Student: What is the most distinctive residue of the site on this target, a ubiquitin-like domain-containing protein from Trypanosomatidae?

Tutor: A glutamate at the end of a helix, where several heavy-chain residues of the antibody Fv converge. Every structure and effect on binding here is computed, not measured.

Student: The target sequence is: MTFSFSVISTTGQRISIAVLGPDNTVGDIKAKLEETEGIPQKMIMLVHSGRKLEDDATLEQCNIHAGVTINMVLALRAGH

The starting Fv is: VH: EVQLQQSGTVLARPGTSVKMSCKASGYTFTDNEIHWVKQRPGQGLEWIGSINPENGNTNYKQKFKGKAKLTAVTSASTAYMEVNSLTNEDSAVYYCTRAGALGGLVYWGQGTLVTVSA VL: DIQMTQTTSSLSASLGDRVTIGCRASQDVGYYLNWYQQKPDGAVRLLIYYAEYLQSGVPSRFSGSGSGTHFSLTISNLEQEDIGTYFCHQAFSSVLTFGSGTKLEIK

In silico complex, binder last:
């Protein structure tokens, strides 16, 4: 089953994701963001409740459920 | 699947206005900016401006300020562009496109052809 | 506004060739440089973003490089479907600008 949650960037952009469910992984979030937002997965760090999320952790393991907002930090290259 | 569906071809007279639409589907409309791009026959792509559908904030290339007006209706998931005081120079294909996080224009509409003739 | 220059307006190449299209920015845009392909029917798609990253669904024979003011798009092993016009585009400034485009023909 899928549910809706949000990712918010450091610039304040909110991105809604509704195509993933509790057995999906953090890596699946990054792949979706890469496809729809044009961001390389390796630049994406996801943070929830003050903790960096690991790619192989499931959404359920990360306490990501309907209505949750998680933070996205981009590891951009120096000079920007 | 993200799609941007644009309104159909417009044949217009000089001095009139045209309002064209860009209907978004497959994502939450307020999440991303919509940008508009002009292409005259045989010419390159020219950025017109952008709108943030969440709050209605707009940004325009200087030459299009007062010429183009960008709006969005969130309940309809639709962005609009109105071009006023049409001249032959406004004959073009107009694209809407949805921005991604690093400024790439990730999804594009099919374009709206506007032809201005007496 | 930041001017984007593509000095080659058209380019003719053979199937299987490697072609390189250049783009220069009038000021430093960092890595905020994107490449688009416009097919002959008018359809536009993003190829490369952030100077070097391949958009989802784009063949790996496309690659981008550069930073600051000088950028390149390379197409290796040219195929018939690569016919079209290629545009660079800077997204560093709040006012976005495109290069004038490079039309690619297969001879």
């Amino acid at each position: 089953m899928t549910f809706s949650f949000s990712v918010i960037s450091t610039t304040g952009q909110r991105i809604s994701i509704a195509v993933l469910g509790p057995d999906n992984t953090v890596g699946d979030i990054k792949a979706k963001l890469e496809e729809t937002e044009g961001i390389p997965q390796k630049m994406i760090m996801l943070v929830h409740s003050g903790r960096k999320l690991e790619d192989d952790a499931t959404l359920e393991q990360c306490n990501i459920h309907a209505g949750v907002t998680i933070n996205m930090v981009l590891a951009l290259r120096a000079g920007h | 699947e993200v799609q941007l569906q644009q309104s159909g071809t417009v044949l217009a007279r000089p001095g009139t206005s045209v309002k064209m639409s860009c209907k978004a589907s497959g994502y939450t409309f307020t999440d991303n900016e919509i940008h508009w791009v002009k292409q005259r026959p045989g010419q390159g792509l020219e950025w017109i401006g952008s709108i943030n559908p969440e709050n209605g904030n707009t940004n325009y290339k200087q030459k299009f300020k007062g010429k183009a007006k960008l709006t969005a209706v969130t309940s309809a998931s639709t962005a609009y562009m109105e071009v006023n005081s049409l001249t032959n120079e406004d004959s073009a294909v107009y694209y809407c496109t949805r921005a991604g996080a690093l400024g790439g224009l990730v999804y594009w509409g099919q374009g709206t052809l506007v032809t201005v003739s007496a | 506004d930041i001017q984007m220059t593509q000095t080659t307006s058209s380019l003719s190449a053979s199937l299987g060739d490697r072609v390189t299209i250049g783009c220069r920015a009038s000021q430093d845009v960092g890595y905020y440089l994107n490449w688009y392909q416009q097919k002959p029917d008018g359809a536009v798609r993003l190829l490369i973003y952030y100077a070097e990253y391949l958009q989802s669904g784009v063949p790996s024979r496309f690659s981008g490089s550069g930073s600051g003011t000088h950028f390149s798009l390379t197409i290796s092993n040219l195929e018939q479907e690569d016919i079209g016009t290629y545009f660079c585009h800077q997204a560093f400034s709040s006012v976005l600008t495109f290069g004038s485009g490079t039309k690619l023909e297969i001879k």

How do we refer to the residues?

Tutor: Numbering runs sequentially along each chain. H: and L: mark the antibody's heavy and light chains, and unprefixed residues, like that glutamate, Glu37, are the target's. Each candidate is compared with the template, the best design so far.

Student: Is H:asparagine 32 to glutamine an upgrade over the starting template?

Tutor: No, it's a large predicted downgrade. H:Asn32, in CDR-H1, hydrogen bonds to Glu37, while the candidate has no reliable pose. Glutamine offers the same amide on a longer chain, so reach probably matters here.

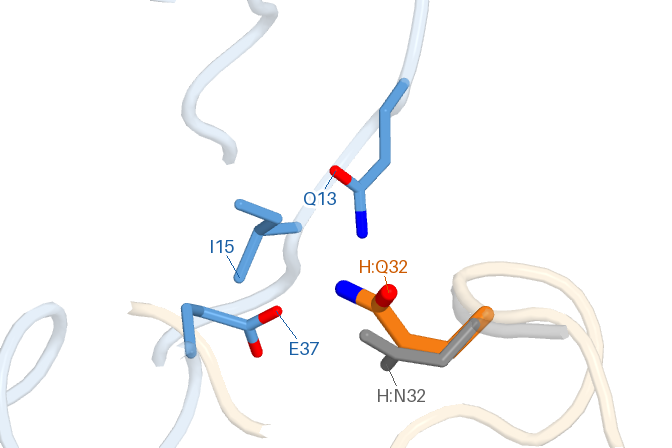
H:Asn32 to glutamine, overlaid on the template's pose near Gln13, Ile15 and Glu37, with the old side chain gray, the new one orange and target residues blue. Dashes in these pictures mark polar contacts in a single prediction; a bond that most other predictions lack is treated as absent in the text.

Student: Should I worry about combining H:tyrosine 107 to histidine, L:tyrosine 50 to valine and L:phenylalanine 92 to isoleucine?

Tutor: Yes, binding is predicted to worsen sharply. In the template, H:Tyr107 rests against Thr36, L:Tyr50 lies on Met43 and hydrogen bonds to the Arg77 backbone, and L:Phe92 makes no lasting contact. Valine lacks tyrosine's reach and hydroxyl, but the candidate's placement is uncertain and no substitution can be singled out.

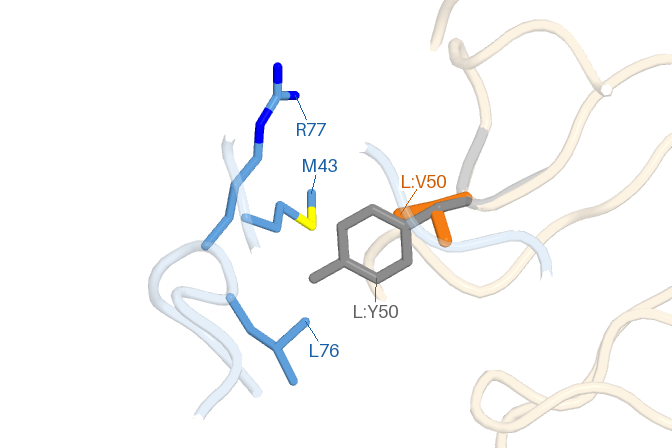
L:Tyr50 to valine, overlaid on the template's pose near Met43, Leu76 and Arg77.

Student: Does L:glutamine 55 to arginine retain, exceed or fall short of the template's binding?

Tutor: It exceeds it in the prediction and becomes the template. This CDR-L2 position hydrogen bonds to the Glu35 backbone before and after. L:Tyr49 gains a hydrogen bond to Glu34 and H:Ala101 another to Glu37, while L:Ser56 stops resting on Glu35. A positive charge plausibly suits this acidic helix.

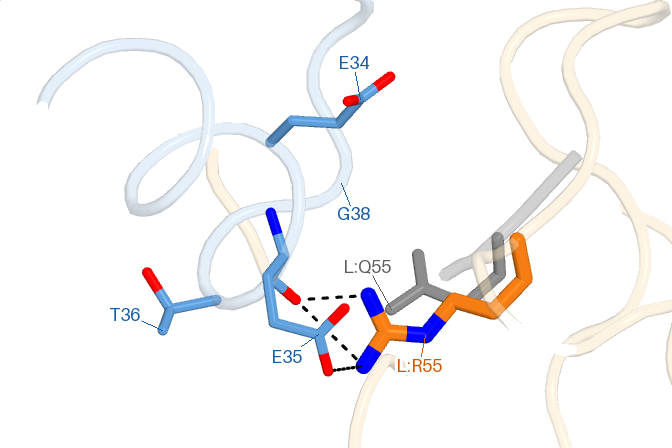
L:Gln55 to arginine, with Glu34, Glu35, Thr36 and Gly38.

Student: Does H:alanine 101 to glycine improve complementarity with the target?

Tutor: No, predicted binding worsens. This CDR-H3 residue keeps its backbone hydrogen bonds to Glu37 but loses its packing against Ile39. Alanine's methyl seems to supply a useful hydrophobic contact.

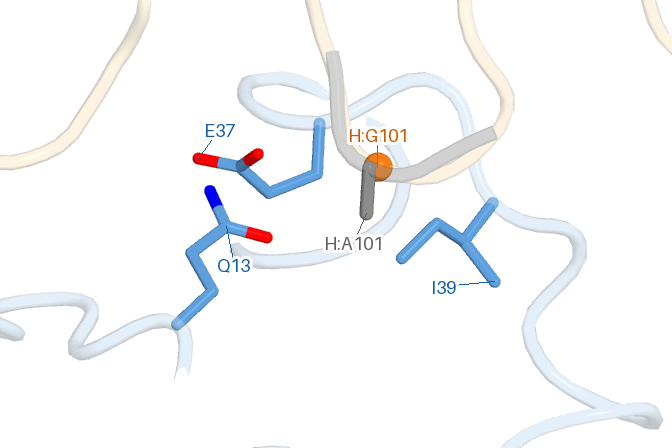
H:Ala101 to glycine, with Gln13, Glu37 and Ile39.

Student: Which way does binding move with L:tyrosine 31 to phenylalanine, L:tyrosine 32 to arginine and L:tyrosine 49 to arginine?

Tutor: Steeply downward, by the prediction. L:Tyr31 leans on Arg77 and L:Tyr32 grazes Leu76. The framework residue L:Tyr49 covers Gly38, Ile39 and Pro40 while bonding to Glu34. Arginine may replace that flat ring poorly, but the candidate has no dependable pose and the substitutions can't be separated.

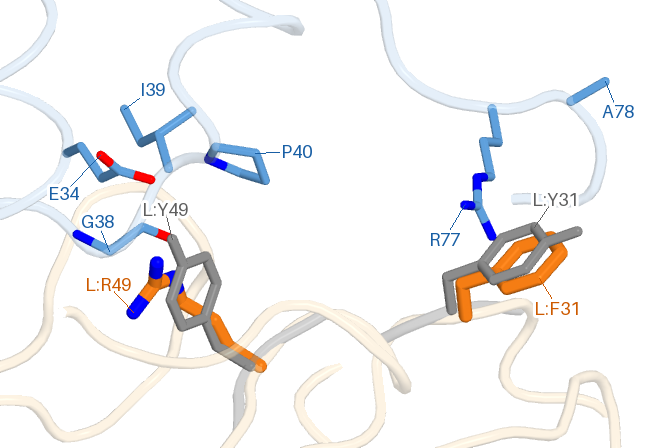
L:Tyr49 to arginine and L:Tyr31 to phenylalanine, overlaid on the template's pose near Glu34, Gly38, Ile39, Pro40 and Arg77.

Student: How do you rate H:glycine 100 to proline with L:tyrosine 50 to tryptophan and L:arginine 55 to aspartate?

Tutor: Most likely very harmful, with no clear binding pose predicted. H:Gly100 sits at the edge of Glu37, and proline could restrict its loop. Tryptophan adds bulk where L:Tyr50 meets Met43, Leu76 and Arg77, and aspartate brings negative charge toward Glu35. Any of these could contribute.

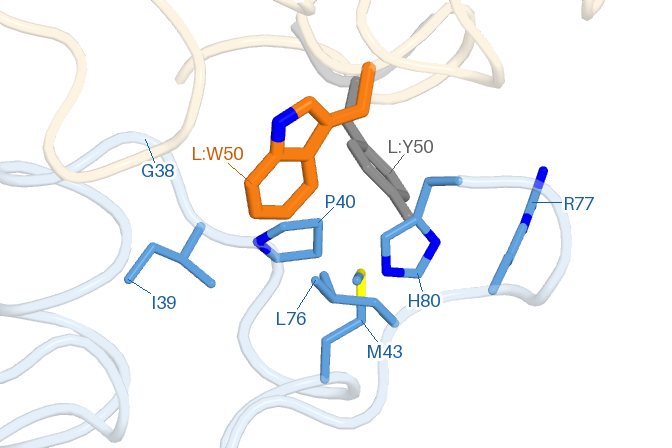
L:Tyr50 to tryptophan, overlaid on the template's pose near Pro40, Met43, Leu76 and Arg77.

Student: Is H:aspartate 31 to glutamate, with H:valine 106 to isoleucine and L:leucine 96 to asparagine, an upgrade?

Tutor: Yes, a predicted upgrade, and all three enter the template. H:Glu31 keeps the hydrogen bonds to Gln13 and Ser16 and extends its packing from Ile15 to Arg14 and Ser16. H:Ile106 settles against Glu37, which valine only brushes, while L:96 makes no steady contact either way. H:Arg98 loses its salt bridge to Glu37, and H:Tyr107 its packing on Thr36. Added packing may outweigh those losses, but no single substitution earns the credit.

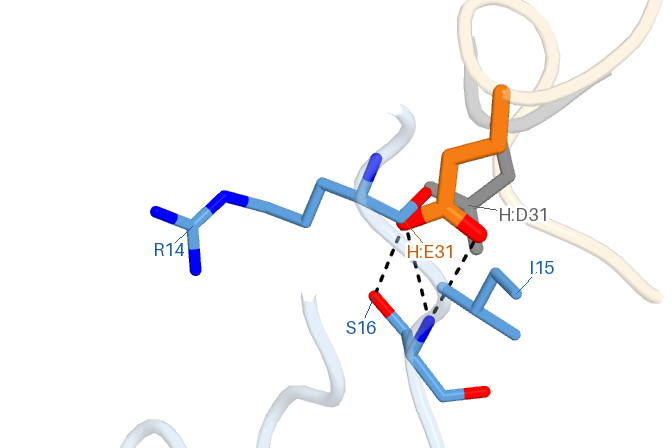
H:Asp31 to glutamate, with Arg14, Ile15 and Ser16.

Student: I'm worried H:alanine 101 to glycine might wreck binding in this template. Should I be?

Tutor: Yes, the predicted loss is large. The Ile39 contact goes, along with some hydrogen bonding to Glu37, although H:Arg98 regains its salt bridge. Besides lacking the methyl, glycine may loosen the loop.

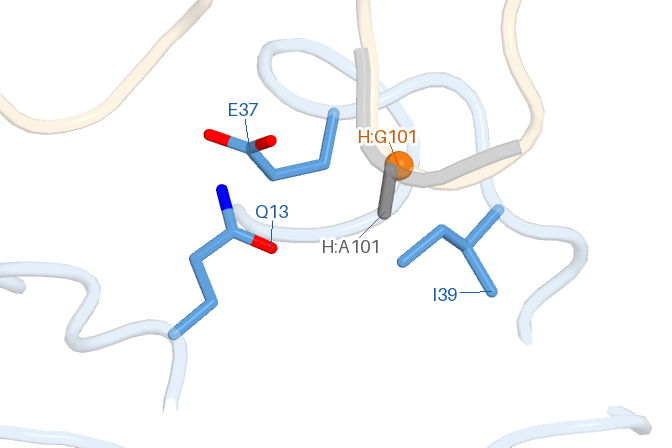
H:Ala101 to glycine, with Gln13, Glu37 and Ile39.

Student: Does L:arginine 55 to leucine retain, exceed or fall short of the template's binding?

Tutor: It is predicted to fall short. Here arginine packs against Glu35, bonds to its backbone and forms a salt bridge with it. Leucine only skims Glu34 and Glu35, and L:Ser56 loses its hydrogen bond to Glu35. Heavy-chain gains at Thr36, Glu37 and Leu76 apparently can't compensate.

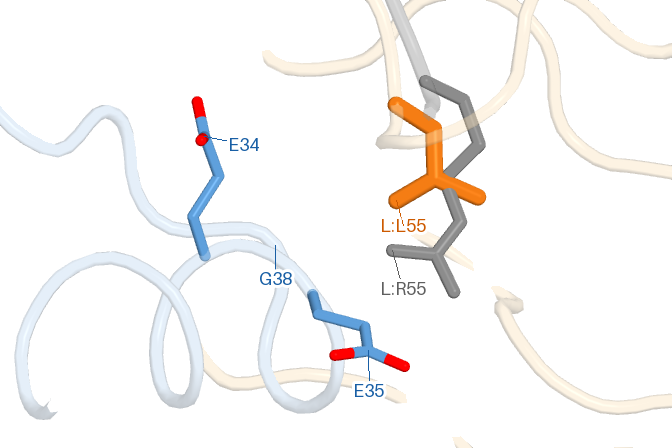
L:Arg55 to leucine, with Glu34, Glu35 and Gly38.

Student: Does H:threonine 28 to valine improve complementarity?

Tutor: Predicted binding improves, so valine joins the template. It swaps a hydroxyl for a methyl in CDR-H1, yet both residues merely graze Ser16. The contacts don't explain the gain.

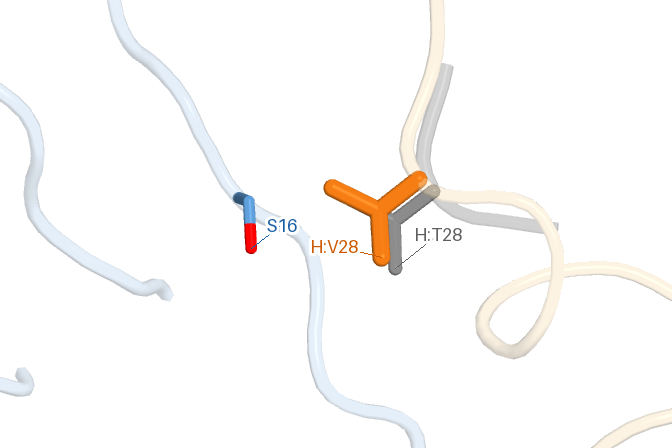
H:Thr28 to valine, with Ser16.

Student: With that valine in place, which way does H:alanine 101 to glycine move binding?

Tutor: Downward, the prediction says. Glycine gives up Ile39 and some bonding to Glu37, even as H:Leu102 picks up Met43. The lost Ile39 contact is common to every glycine candidate here, making it the likeliest cause.

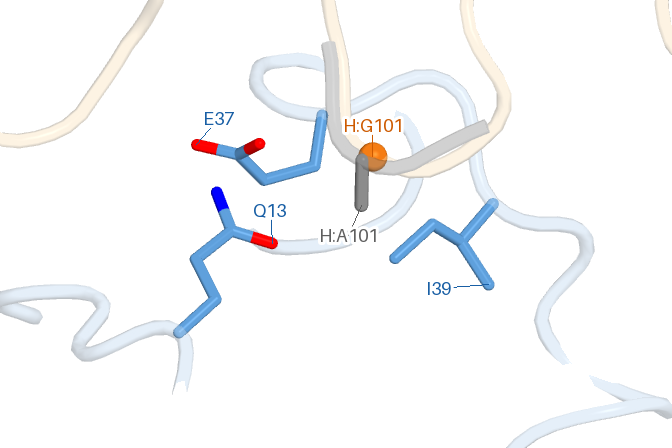
H:Ala101 to glycine, with Gln13, Glu37 and Ile39.

Student: How do you rate H:tyrosine 107 to threonine?

Tutor: Most likely very harmful to predicted binding. The tyrosine only brushes Glu35 and Thr36, and threonine has no steady contact. H:Ala101 loses a hydrogen bond to Glu37, while L:Arg55 gains one to the Glu34 backbone. Such modest shifts hardly explain the drop, so perhaps the ring supports CDR-H3.

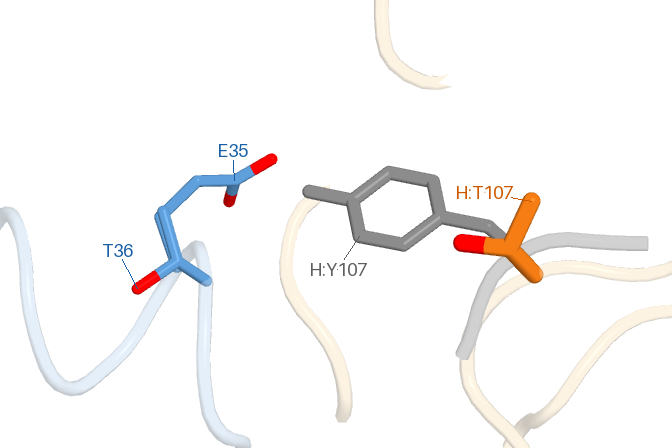
H:Tyr107 to threonine, with Glu35 and Thr36.

Student: Is H:arginine 98 to leucine, with L:tyrosine 31 to glutamate and L:tyrosine 49 to tryptophan, an upgrade?

Tutor: No, it's a severe predicted downgrade, leaving no trustworthy pose. Leucine can't make H:Arg98's side-chain hydrogen bond to the Thr36 backbone. Glutamate removes the ring lying on Arg77, and tryptophan may fit poorly over Gly38, Ile39 and Pro40. Their separate effects are unknown.

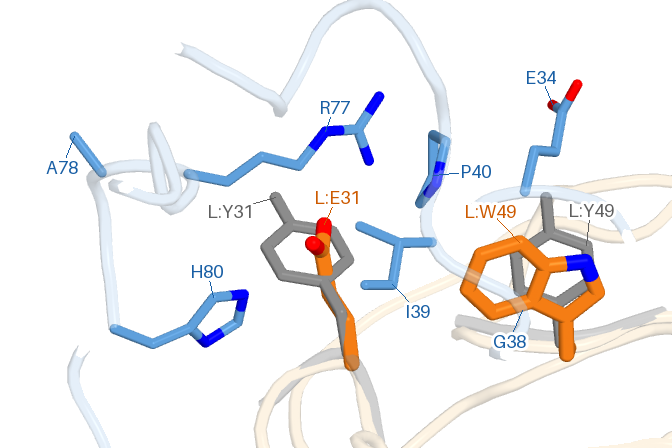
L:Tyr49 to tryptophan and L:Tyr31 to glutamate, overlaid on the template's pose near Glu34, Gly38, Ile39, Pro40 and Arg77.

Student: Should I worry about taking H:glutamate 31 back to aspartate?

Tutor: No, predicted binding seems about the same, and the template keeps glutamate. Aspartate preserves the hydrogen bonds and the Ile15 contact. It drops the packing on Arg14 and Ser16, though H:Val28 moves against Ser16. This suggests the earlier triple substitution owes its gain more to H:Ile106 or L:Asn96.

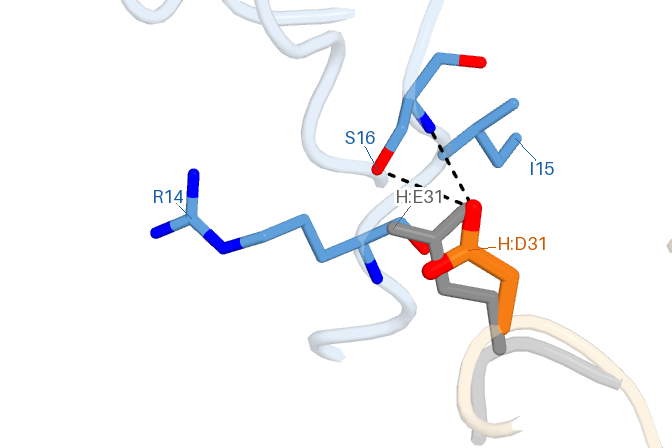
H:Glu31 to aspartate, with Arg14, Ile15 and Ser16.

Student: Does L:tyrosine 32 to methionine retain, exceed or fall short of the template's binding?

Tutor: It roughly retains it in the prediction, so the template stands. This CDR-L1 tyrosine scarcely reaches Leu76, and methionine makes no lasting contact, so there is probably little to lose.

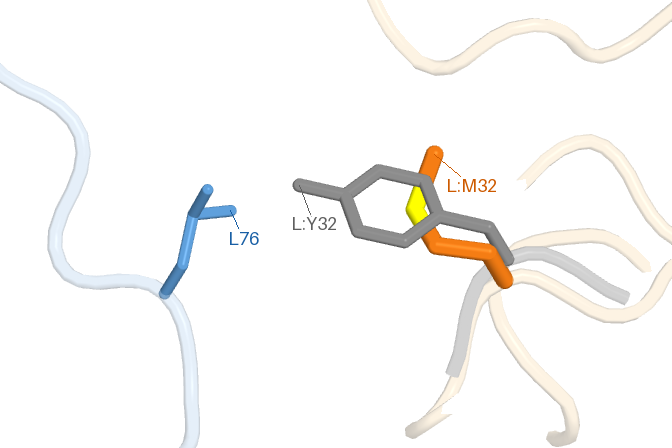
L:Tyr32 to methionine, with Leu76.

Student: Does L:arginine 55 to tyrosine improve complementarity?

Tutor: No, computed binding worsens. Tyrosine packs against Glu35 and bonds to its backbone just as arginine does, so the contacts don't show why. Glutamine, leucine and tyrosine all trail arginine and all lack its charge, which points to attraction to the acidic helix.

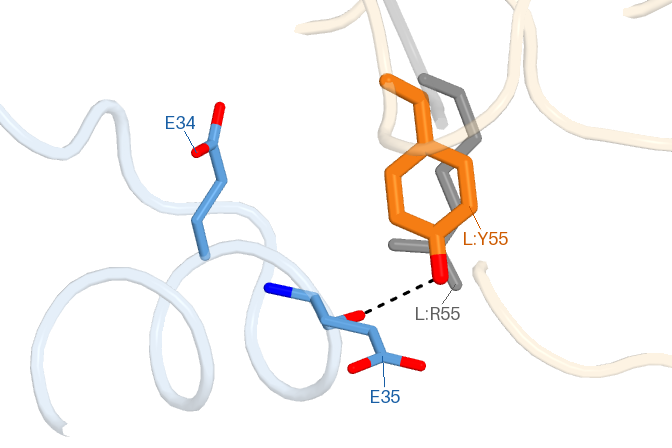
L:Arg55 to tyrosine, with Glu34 and Glu35.

Student: Which way does binding move with H:asparagine 32 to tyrosine, H:glycine 100 to aspartate and L:tyrosine 53 to tryptophan?

Tutor: Far downward in the prediction, with the pose unresolved. Tyrosine replaces the short amide bonded to Glu37, aspartate puts a like charge beside that glutamate, and tryptophan enlarges the ring resting on Pro40 and Lys42. Crowding or repulsion is plausible, but neither is isolated.

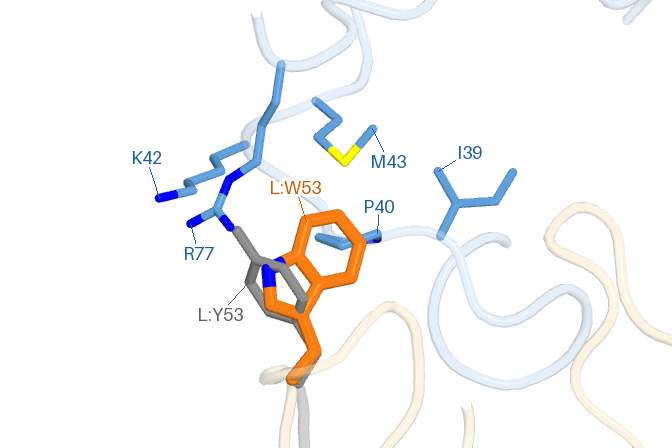
L:Tyr53 to tryptophan, overlaid on the template's pose near Pro40, Lys42 and Met43.

Student: Which design comes out best overall?

Tutor: The template carrying H:Val28, H:Glu31, H:Ile106, L:Arg55 and L:Asn96. It is predicted to bind far better than the start, with a confidently modelled interface.

Its sequence is: VH: EVQLQQSGTVLARPGTSVKMSCKASGYVFTENEIHWVKQRPGQGLEWIGSINPENGNTNYKQKFKGKAKLTAVTSASTAYMEVNSLTNEDSAVYYCTRAGALGGLIYWGQGTLVTVSA VL: DIQMTQTTSSLSASLGDRVTIGCRASQDVGYYLNWYQQKPDGAVRLLIYYAEYLRSGVPSRFSGSGSGTHFSLTISNLEQEDIGTYFCHQAFSSVNTFGSGTKLEIK

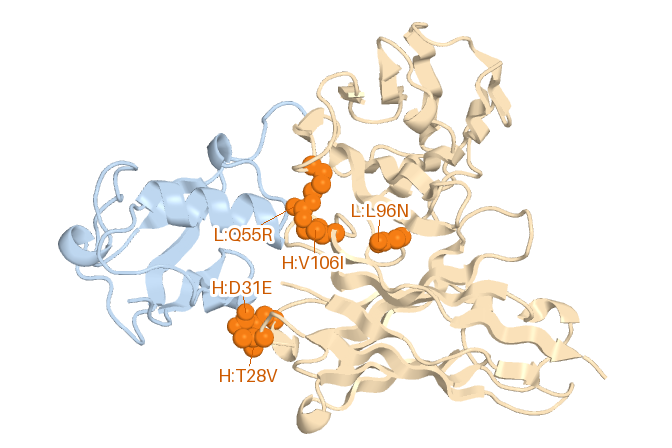
The final complex, with the target pale blue, the binder pale orange and side chains that differ from the start as orange spheres.

Student: So what does this target want from a binder?

Tutor: Around Glu37 and Ile39, the predictions favor a short amide at H:32 and alanine at H:101, with H:Arg98 bonding to the Thr36 backbone and H:Ile106 packed alongside. They favor a positive charge at L:55, facing Glu35, and accept either acidic residue at H:31, along the Gln13 to Ser16 strand. Valine is preferred to threonine at H:28 for unclear reasons, and L:32 tolerates methionine.

Tyrosines at L:31, L:49, L:50 and L:53 cover the Gly38 to Met43 stretch and Arg77, which also forms a salt bridge with L:Glu52. Keeping them looks prudent, though they are only ever replaced in combinations. The clearest things to avoid, by these predictions, are glutamine at H:32, glycine at H:101, threonine in place of the ring at H:107, and an uncharged side chain at L:55.